# Designing an antibody Fv against the protease Prp

The target is the ribosomal processing cysteine protease Prp from Eubacteriales.

Target sequence: MLTARFKLDRQDRVVSFHLDGHAGTAVKGENIICAAASAIAQTAIGSLQDIARIEPDYQAEDGLIRCQVLYNSEDRDQLIQAASLMGSVRIGCMQLEDSYGSQYITCIDER

Starting design, with VH and VL each numbered sequentially: VH: EVQLVQSGAEVKKPGDSLKISCKGSGYTFTDFFIGWVRQKPGKGLEWMGIILPHSGRARYSPSSLGQVSISVDKSISTAYLQWSSLKASDTAMYYCAREIDPEEAGPDSHALAYWGQGTLVTVSS VL: QSVLTQPPSVSAAPGQKVTISCSGSNSNIGILLVSWYQQLPETAPKLLIYEDNKRPSGIPDRFSGSKSGTSATLGITGLQTGDEADYYCGTDPFGGKDGVFGTGTKVTVL

Structure prediction before any mutation:
Amino acid sequence: MLTARFKLDRQDRVVSFHLDGHAGTAVKGENIICAAASAIAQTAIGSLQDIARIEPDYQAEDGLIRCQVLYNSEDRDQLIQAASLMGSVRIGCMQLEDSYGSQYITCIDER
Amino acid sequence: EVQLVQSGAEVKKPGDSLKISCKGSGYTFTDFFIGWVRQKPGKGLEWMGIILPHSGRARYSPSSLGQVSISVDKSISTAYLQWSSLKASDTAMYYCAREIDPEEAGPDSHALAYWGQGTLVTVSS
Amino acid sequence: QSVLTQPPSVSAAPGQKVTISCSGSNSNIGILLVSWYQQLPETAPKLLIYEDNKRPSGIPDRFSGSKSGTSATLGITGLQTGDEADYYCGTDPFGGKDGVFGTGTKVTVL
Repeated sequence: MLTARFKLDRQDRVVSFHLDGHAGTAVKGENIICAAASAIAQTAIGSLQDIARIEPDYQAEDGLIRCQVLYNSEDRDQLIQAASLMGSVRIGCMQLEDSYGSQYITCIDER
Repeated sequence: EVQLVQSGAEVKKPGDSLKISCKGSGYTFTDFFIGWVRQKPGKGLEWMGIILPHSGRARYSPSSLGQVSISVDKSISTAYLQWSSLKASDTAMYYCAREIDPEEAGPDSHALAYWGQGTLVTVSS
Repeated sequence: QSVLTQPPSVSAAPGQKVTISCSGSNSNIGILLVSWYQQLPETAPKLLIYEDNKRPSGIPDRFSGSKSGTSATLGITGLQTGDEADYYCGTDPFGGKDGVFGTGTKVTVL
């Protein structure tokens, strides 16, 4: 089972996300859901770097992807881009949960 | 083992509100989709919508969107179907159903393996 | 456009085979898994077939499902009087696509 944790600030922007696939017994077919969640998360990290021109604090390895953004830019466009890209990961993972069910991926919002 | 027990039959008038229930037992309620299926008198089965109890997010068929509300109370393992203003055309049998177990089916299968007994709703003057 | 077309009725003598067609489109049967349901008189539906052609535990192998392109078929061999019921095909909801049911087929045992 994959767990997707999202830390939200007071403006409901995603400050960090943490995808962890290390939970117990594997469910049949979860590899496909893990691959989809990984693609969503890694696309956002690459887009932060190449589109928003922000270097996030991130780690991507087998069974774990985490990413954090500080939202400390004076450039409003860059802040909007970063918030949108980080938010897209939460939306994508929620869509995976809504499509496959909580047994495959569970999304958790934290403040 | 898995059981879905629905609330009893209802006789209502147009304009009345109504909330019918579906209590799940014998499994972890928050792990499985619950679907609502309508059957009007003498007609076939029709999807109304589905809900994932863990998130509380529901998805509605086009005919149900804006007409009915699907919700859950996780603390008592119960799903609900609710109308704010019933119409005579809402007269039907309403079933709740739970999706098939993942041991038997892949992640993209949401076949309705466990069904409640149905709640007959009659709306007439 | 969210309806799967089935014949309104089929009939056969005990011991014979019936097939029930289910016609859809590329936007439903073509991309979604097909399930089949039996509804005996005055009862809730019961799952017969899931994932196009698989039987849940307790469903005898004289019930079979198949899918080709945008059409699905339920087969019932060794027809029994207890098989007299309404049968519905349906697509599972998935990936933002609604599930749909077929129009239903009444099976009569002669």

All structures and binding outcomes here come from computation, not measurement.

## Candidate 1

Problem. Would proline in place of VH Phe32 (CDR-H1), lysine in place of VH Pro107 (CDR-H3) and aspartate in place of VL Leu33 (CDR-L1) disrupt binding?

Solution. Yes, severe disruption is predicted, so the start remains the working design. There, VH Phe32 rests against target Gln103, VH Pro107 lies on target Gly29, Ile33, Tyr100 and Tyr104, and VL Leu33 makes no lasting contact. The candidate cannot be placed reliably on Prp. Lysine's charge may suit that largely nonpolar patch poorly, but any of the substitutions could be responsible.

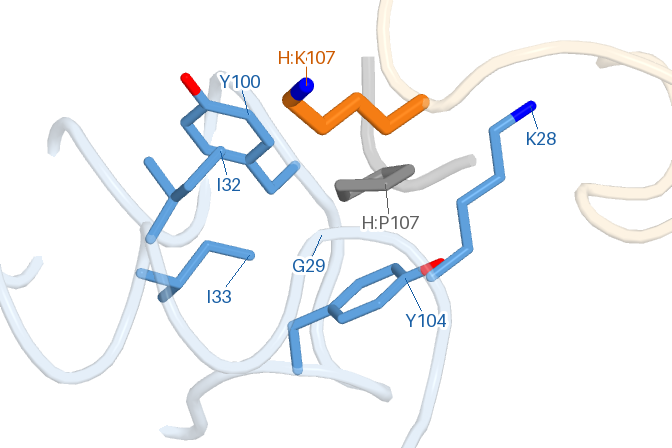
Lysine (orange) in place of VH Pro107 (gray), with target residues including Gly29, Ile33, Tyr100 and Tyr104 (blue). The close-ups each come from a single predicted structure, whose polar contacts are dashed; the description keeps to bonds found in a majority of the models.

## Candidate 2

Problem. Would a candidate with phenylalanine in place of VH Asp31 (CDR-H1) and isoleucine in place of VH Arg59 (CDR-H2) outcompete the working design?

Solution. Plausibly not; they are evenly matched in prediction. VH Phe31 keeps aspartate's contact with target Gln103 and adds target Met1, while VH Ile59 gives up arginine's glancing contact with target Asp98. These small changes may cancel or matter little, and neither substitution is kept.

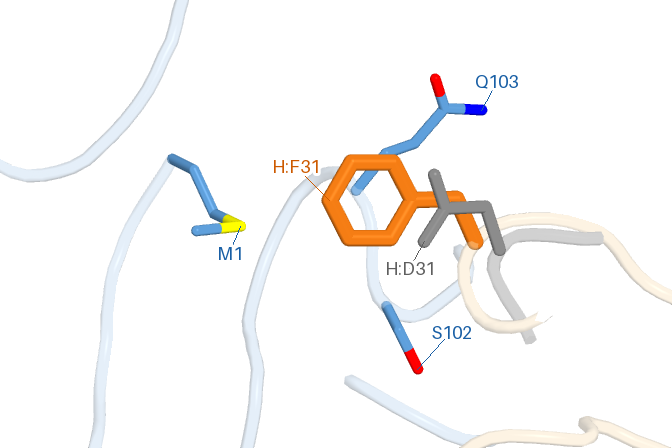
Phenylalanine in place of VH Asp31, with target Met1, Ser102 and Gln103.

## Candidate 3

Problem. Are tryptophan in place of VH Arg59 and tyrosine in place of VL Phe94 (CDR-L3) predicted to strengthen or weaken binding?

Solution. Neither; predicted binding stays about the same. VH Trp59 finds no steady partner, and VL Tyr94 only grazes target Tyr100, whereas phenylalanine lies against both Ser99 and Tyr100. VH Pro102 gains contact with target Val27, perhaps offsetting the lost salt bridge between VH Arg57 and target Glu97. The working design stands.

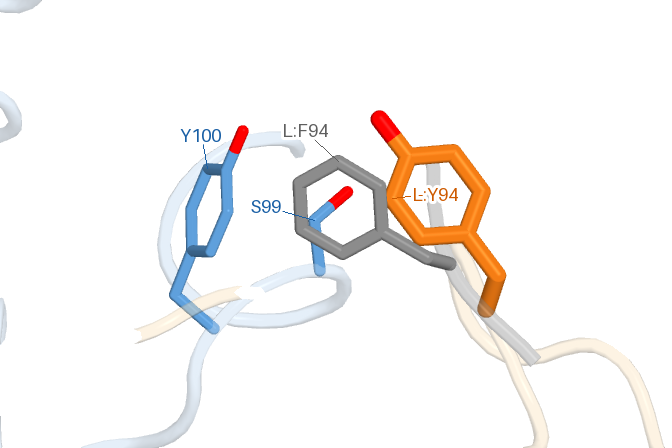
Tyrosine in place of VL Phe94, with target Ser99 and Tyr100.

## Candidate 4

Problem. With serine in place of both VH His54 (CDR-H2) and VH His110 (CDR-H3), where does the candidate stand against the working design?

Solution. Far behind in predicted binding, and it is dropped. VH His54 hydrogen-bonds to target Glu97 and touches target Ser102 and Thr106. VH His110 hydrogen-bonds to the backbone of target Ser99 and leans on target Tyr100. Serine may be too short to do the same, though no trustworthy pose emerges to show which loss matters.

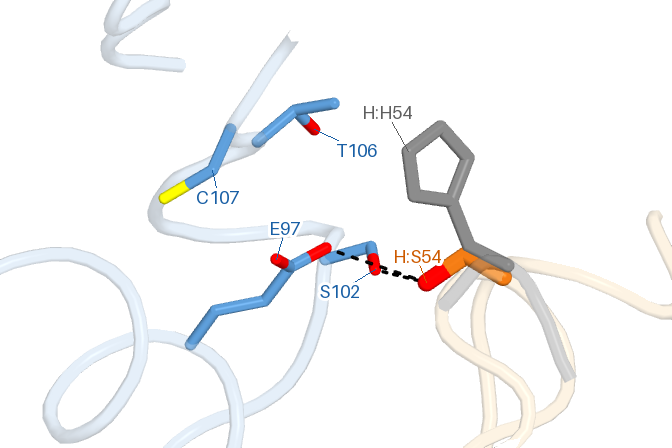
Serine in place of VH His54, with target Glu97, Ser102 and Thr106.

## Candidate 5

Problem. Would asparagine in place of VH Leu52 (CDR-H2) disrupt binding?

Solution. No, it is predicted to enhance binding, and this becomes the working design. Leucine presses against the charged target Glu97, whereas asparagine hydrogen-bonds to target Ser102. An amide of similar size probably suits this polar surface better than a hydrocarbon does. The gain comes even though VH Phe32 loosens from target Gln103.

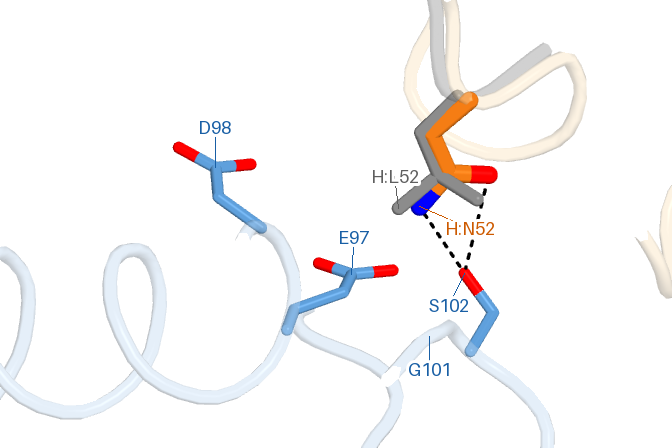
Asparagine in place of VH Leu52, with target Glu97, Asp98, Gly101 and Ser102.

## Candidate 6

Problem. Would leucine in place of VH Ser55 (CDR-H2), phenylalanine in place of VH Pro102 (CDR-H3) and histidine in place of VH Pro107 let the candidate outcompete the working design?

Solution. No, it is expected to lose heavily and is set aside. VH Ser55 skims target Glu97 and Asp98, VH Pro102 skims target Gln103 and Tyr104, and VH Pro107 covers the nonpolar patch. The candidate's binding geometry is uncertain. Larger side chains may crowd the interface, and losing two prolines may loosen CDR-H3.

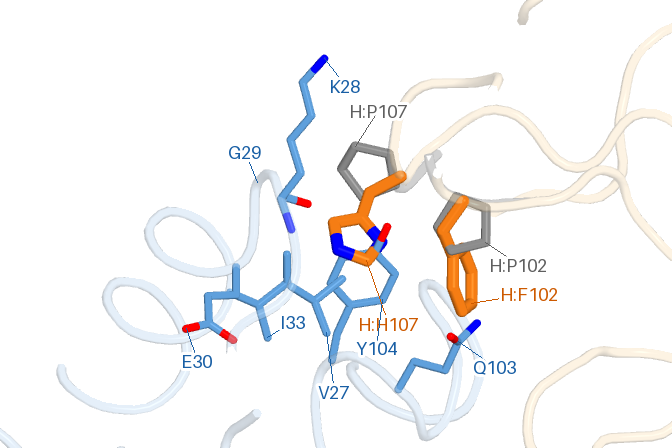
Histidine in place of VH Pro107 and phenylalanine in place of VH Pro102, overlaid on the earlier pose with target Val27, Ile33, Gln103 and Tyr104.

## Candidate 7

Problem. Should threonine in place of VH Phe32, lysine in place of VH Arg57 (CDR-H2) and isoleucine in place of VH Pro107 strengthen or weaken binding?

Solution. They are predicted to weaken it greatly, so none is kept. VH Phe32 has little contact to lose, but VH Pro107 occupies the nonpolar patch, and VH Arg57 lies along target Met94 while forming salt bridges with target Glu97 and Asp98. Lysine keeps the charge but may not span both acids as arginine's broad guanidinium does. With combined substitutions and no dependable pose, the cause stays open.

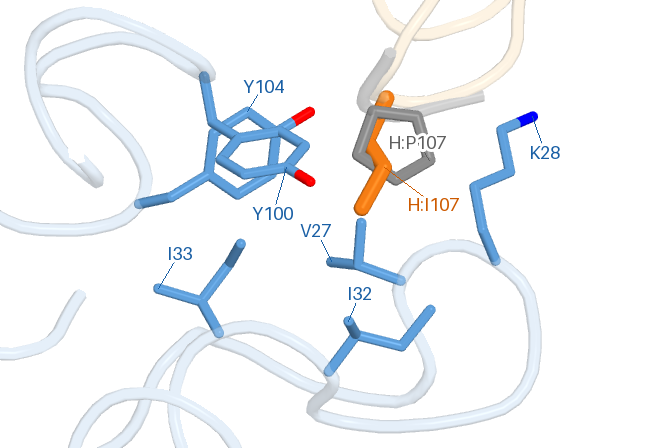
Isoleucine in place of VH Pro107, with target Ile32, Ile33, Tyr100 and Tyr104.

## Candidate 8

Problem. Where do histidine in place of VH Phe32, methionine in place of VH Pro107 and asparagine in place of VL Gly96 (CDR-L3) put the candidate relative to the working design?

Solution. Ahead in computed binding, and all three carry forward. VH Met107 keeps proline's contacts with target Ile33, Tyr100 and Tyr104 and also reaches target Gly29, plausibly because its flexible nonpolar chain molds to the patch. Neither VH His32 nor VL Asn96 steadily touches Prp. VH Ser55 gains a hydrogen bond to target Asp98, while VH Asp31 and His110 lose their packing against target Gln103 and Tyr100, respectively. No single substitution can be credited.

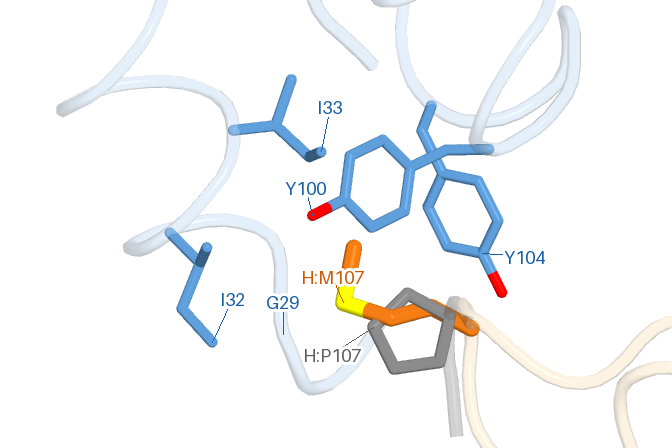
Methionine in place of VH Pro107, with target Gly29, Ile33, Tyr100 and Tyr104.

## Candidate 9

Problem. Would asparagine in place of both VH Ser55 and VH Arg59, plus tyrosine in place of VH His110, disrupt binding?

Solution. Yes, modelled binding is badly disrupted, and the working design stays. Each replaced residue makes a hydrogen bond: VH Ser55 to target Asp98, VH Arg59 to that residue's backbone, and VH His110 to the backbone of target Ser99. No convincing complex is found. The replacements can form hydrogen bonds too, but their lengths and shapes may not fit.

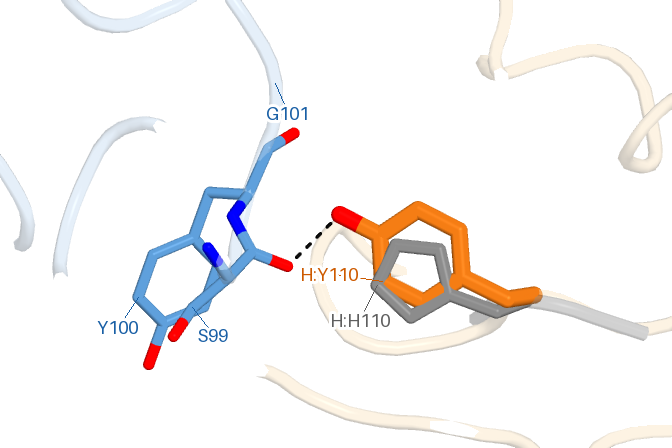
Tyrosine in place of VH His110, with target Ser99, Tyr100 and Gly101.

## Candidate 10

Problem. Would a candidate with tryptophan in place of VH Phe33 (CDR-H1), glutamate in place of VH Arg59 and histidine in place of VL Phe94 outcompete the working design?

Solution. No, it is predicted to lose by a wide margin and is discarded. VH Phe33 sits against target Asp98 and Gly101, and VL Phe94 against target Ser99 and Tyr100. The new contacts cannot be established. Tryptophan may be too bulky, histidine too polar, or glutamate repelled by target Asp98.

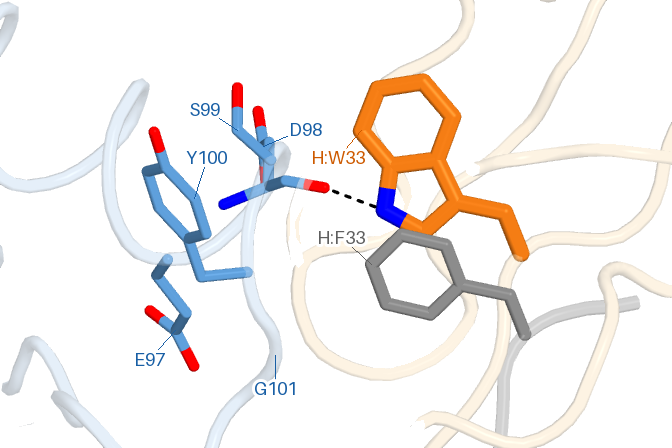
Tryptophan in place of VH Phe33, with target Glu97 through Gly101.

## Candidate 11

Problem. Are arginine in place of VH Ser55 and lysine in place of VL Phe94 expected to strengthen or weaken binding?

Solution. They are expected to weaken it sharply, and neither is adopted. They remove the serine that bonds to target Asp98 and the ring that covers target Ser99 and Tyr100, and the pose becomes unreliable. Extra positive charge near an acidic surface apparently cannot make up for lost fit.

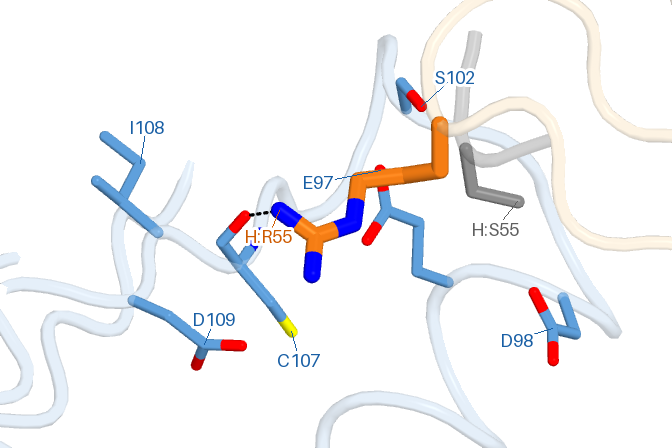
Arginine in place of VH Ser55, with target Glu97, Asp98, Ser102 and Asp109.

## Candidate 12

Problem. Where does tyrosine in place of VH Asn52 leave the candidate relative to the working design?

Solution. Far behind in predicted binding, so asparagine stays. VH Asn52 by now hydrogen-bonds to target Asp98 and Ser102. Tyrosine keeps the first bond and lies against target Glu97 and Asp98, but loses the second. VH His54 also loses its bond to target Ser102, and VH Phe33 comes away from target Asp98 and Gly101. New packing by VH His54 on target Thr106 and VH His110 on target Tyr100 does not compensate. The large ring probably disturbs its neighbors' fit.

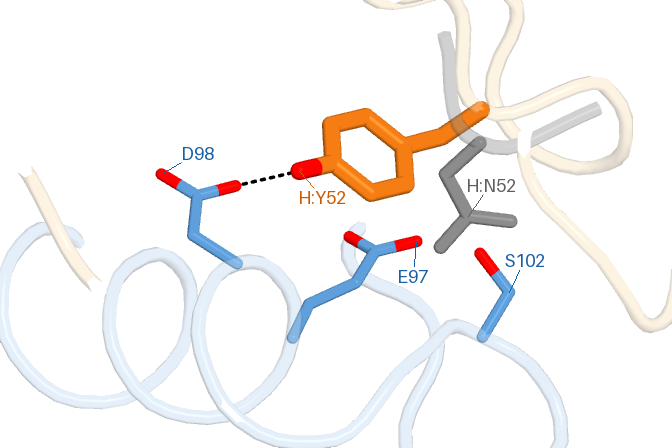
Tyrosine in place of VH Asn52, with the old binder overlaid on the new pose beside target Glu97, Asp98 and Ser102.

## Candidate 13

Problem. Would asparagine in place of VH His54 and isoleucine in place of VH Met107 disrupt binding?

Solution. Yes, predicted binding is weaker, and both are left out. VH Asn54 preserves the hydrogen bond and packing with target Ser102, and VH Ile107 touches the same target residues as methionine, so their own contacts do not explain the decline. The loss of VH Ser55's bond to target Asp98 may contribute.

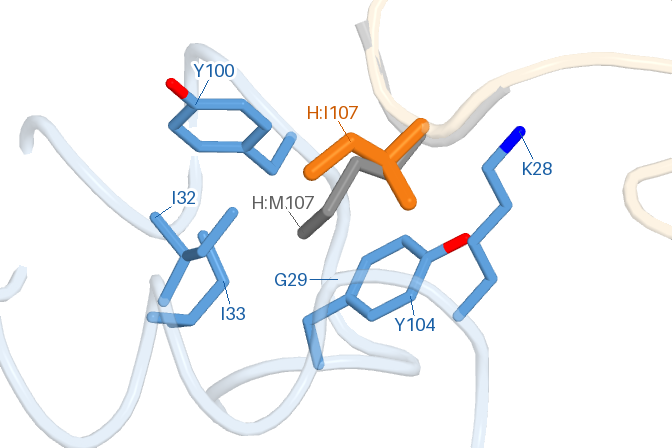
Isoleucine in place of VH Met107, with target Gly29, Ile33, Tyr100 and Tyr104.

## Candidate 14

Problem. Would a candidate with arginine in place of VL Leu32 (CDR-L1) and phenylalanine in place of VL Gly95 (CDR-L3) outcompete the working design?

Solution. Yes, the prediction suggests it would, and both are kept. VL Gly95 only brushes target Ser99, whereas phenylalanine spreads over target Gln95, Leu96, Ser99 and Tyr100, with a backbone hydrogen bond to Ser99. VL Asn96 also gains a hydrogen bond to target Gln95. Neither residue at VL position 32 makes steady contact. The ring plausibly fills unused space along the target helix, although its effect is not isolated.

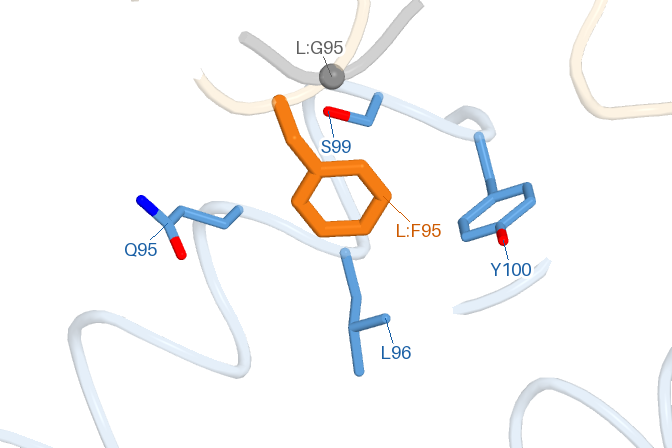
Phenylalanine in place of VL Gly95, with target Gln95, Leu96, Ser99 and Tyr100.

## What Prp wants from a binder

Candidate 14 is the best overall, having acquired VH His32, Asn52 and Met107 and VL Arg32, Phe95 and Asn96. It is predicted to bind far better than the start, with moderate confidence in the modelled interface.

Final design: VH: EVQLVQSGAEVKKPGDSLKISCKGSGYTFTDHFIGWVRQKPGKGLEWMGIINPHSGRARYSPSSLGQVSISVDKSISTAYLQWSSLKASDTAMYYCAREIDPEEAGMDSHALAYWGQGTLVTVSS VL: QSVLTQPPSVSAAPGQKVTISCSGSNSNIGIRLVSWYQQLPETAPKLLIYEDNKRPSGIPDRFSGSKSGTSATLGITGLQTGDEADYYCGTDPFFNKDGVFGTGTKVTVL

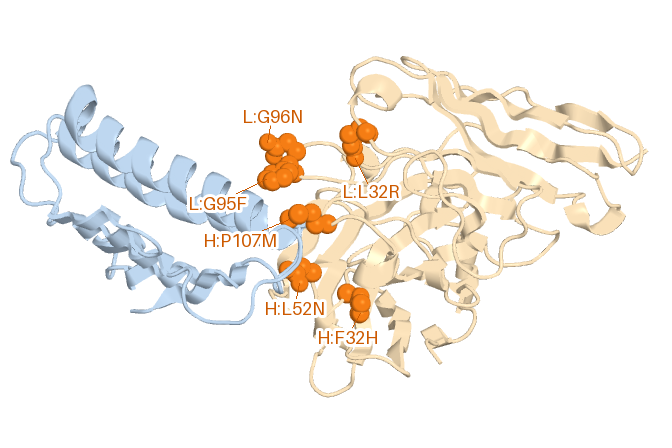
The final complex, with the target pale blue, the binder pale orange and side chains that differ from the start as orange spheres.

Around target Glu97, Asp98 and Ser102, the predictions favor a polar network: compact hydrogen-bonding residues at VH 52 and 55, histidine at VH 54 and a salt-bridging arginine at VH 57. VH Arg59 and His110 bond to the target backbone, although Arg59 appears replaceable in the starting design. Only asparagine at VH 52 shows a gain when introduced alone.

Beside this network, they favor nonpolar packing: flexible methionine at VH 107 against target Ile33, Tyr100 and Tyr104, and phenylalanines at VH 33, VL 94 and VL 95 around target Ser99.

They disfavor bulky tyrosine at VH 52. Less certainly, because the substitutions come in groups, they argue against enlarging VH Ser55, replacing VH Phe33, His54, Arg57 or His110, and putting a charged lysine at VH 107 or VL 94.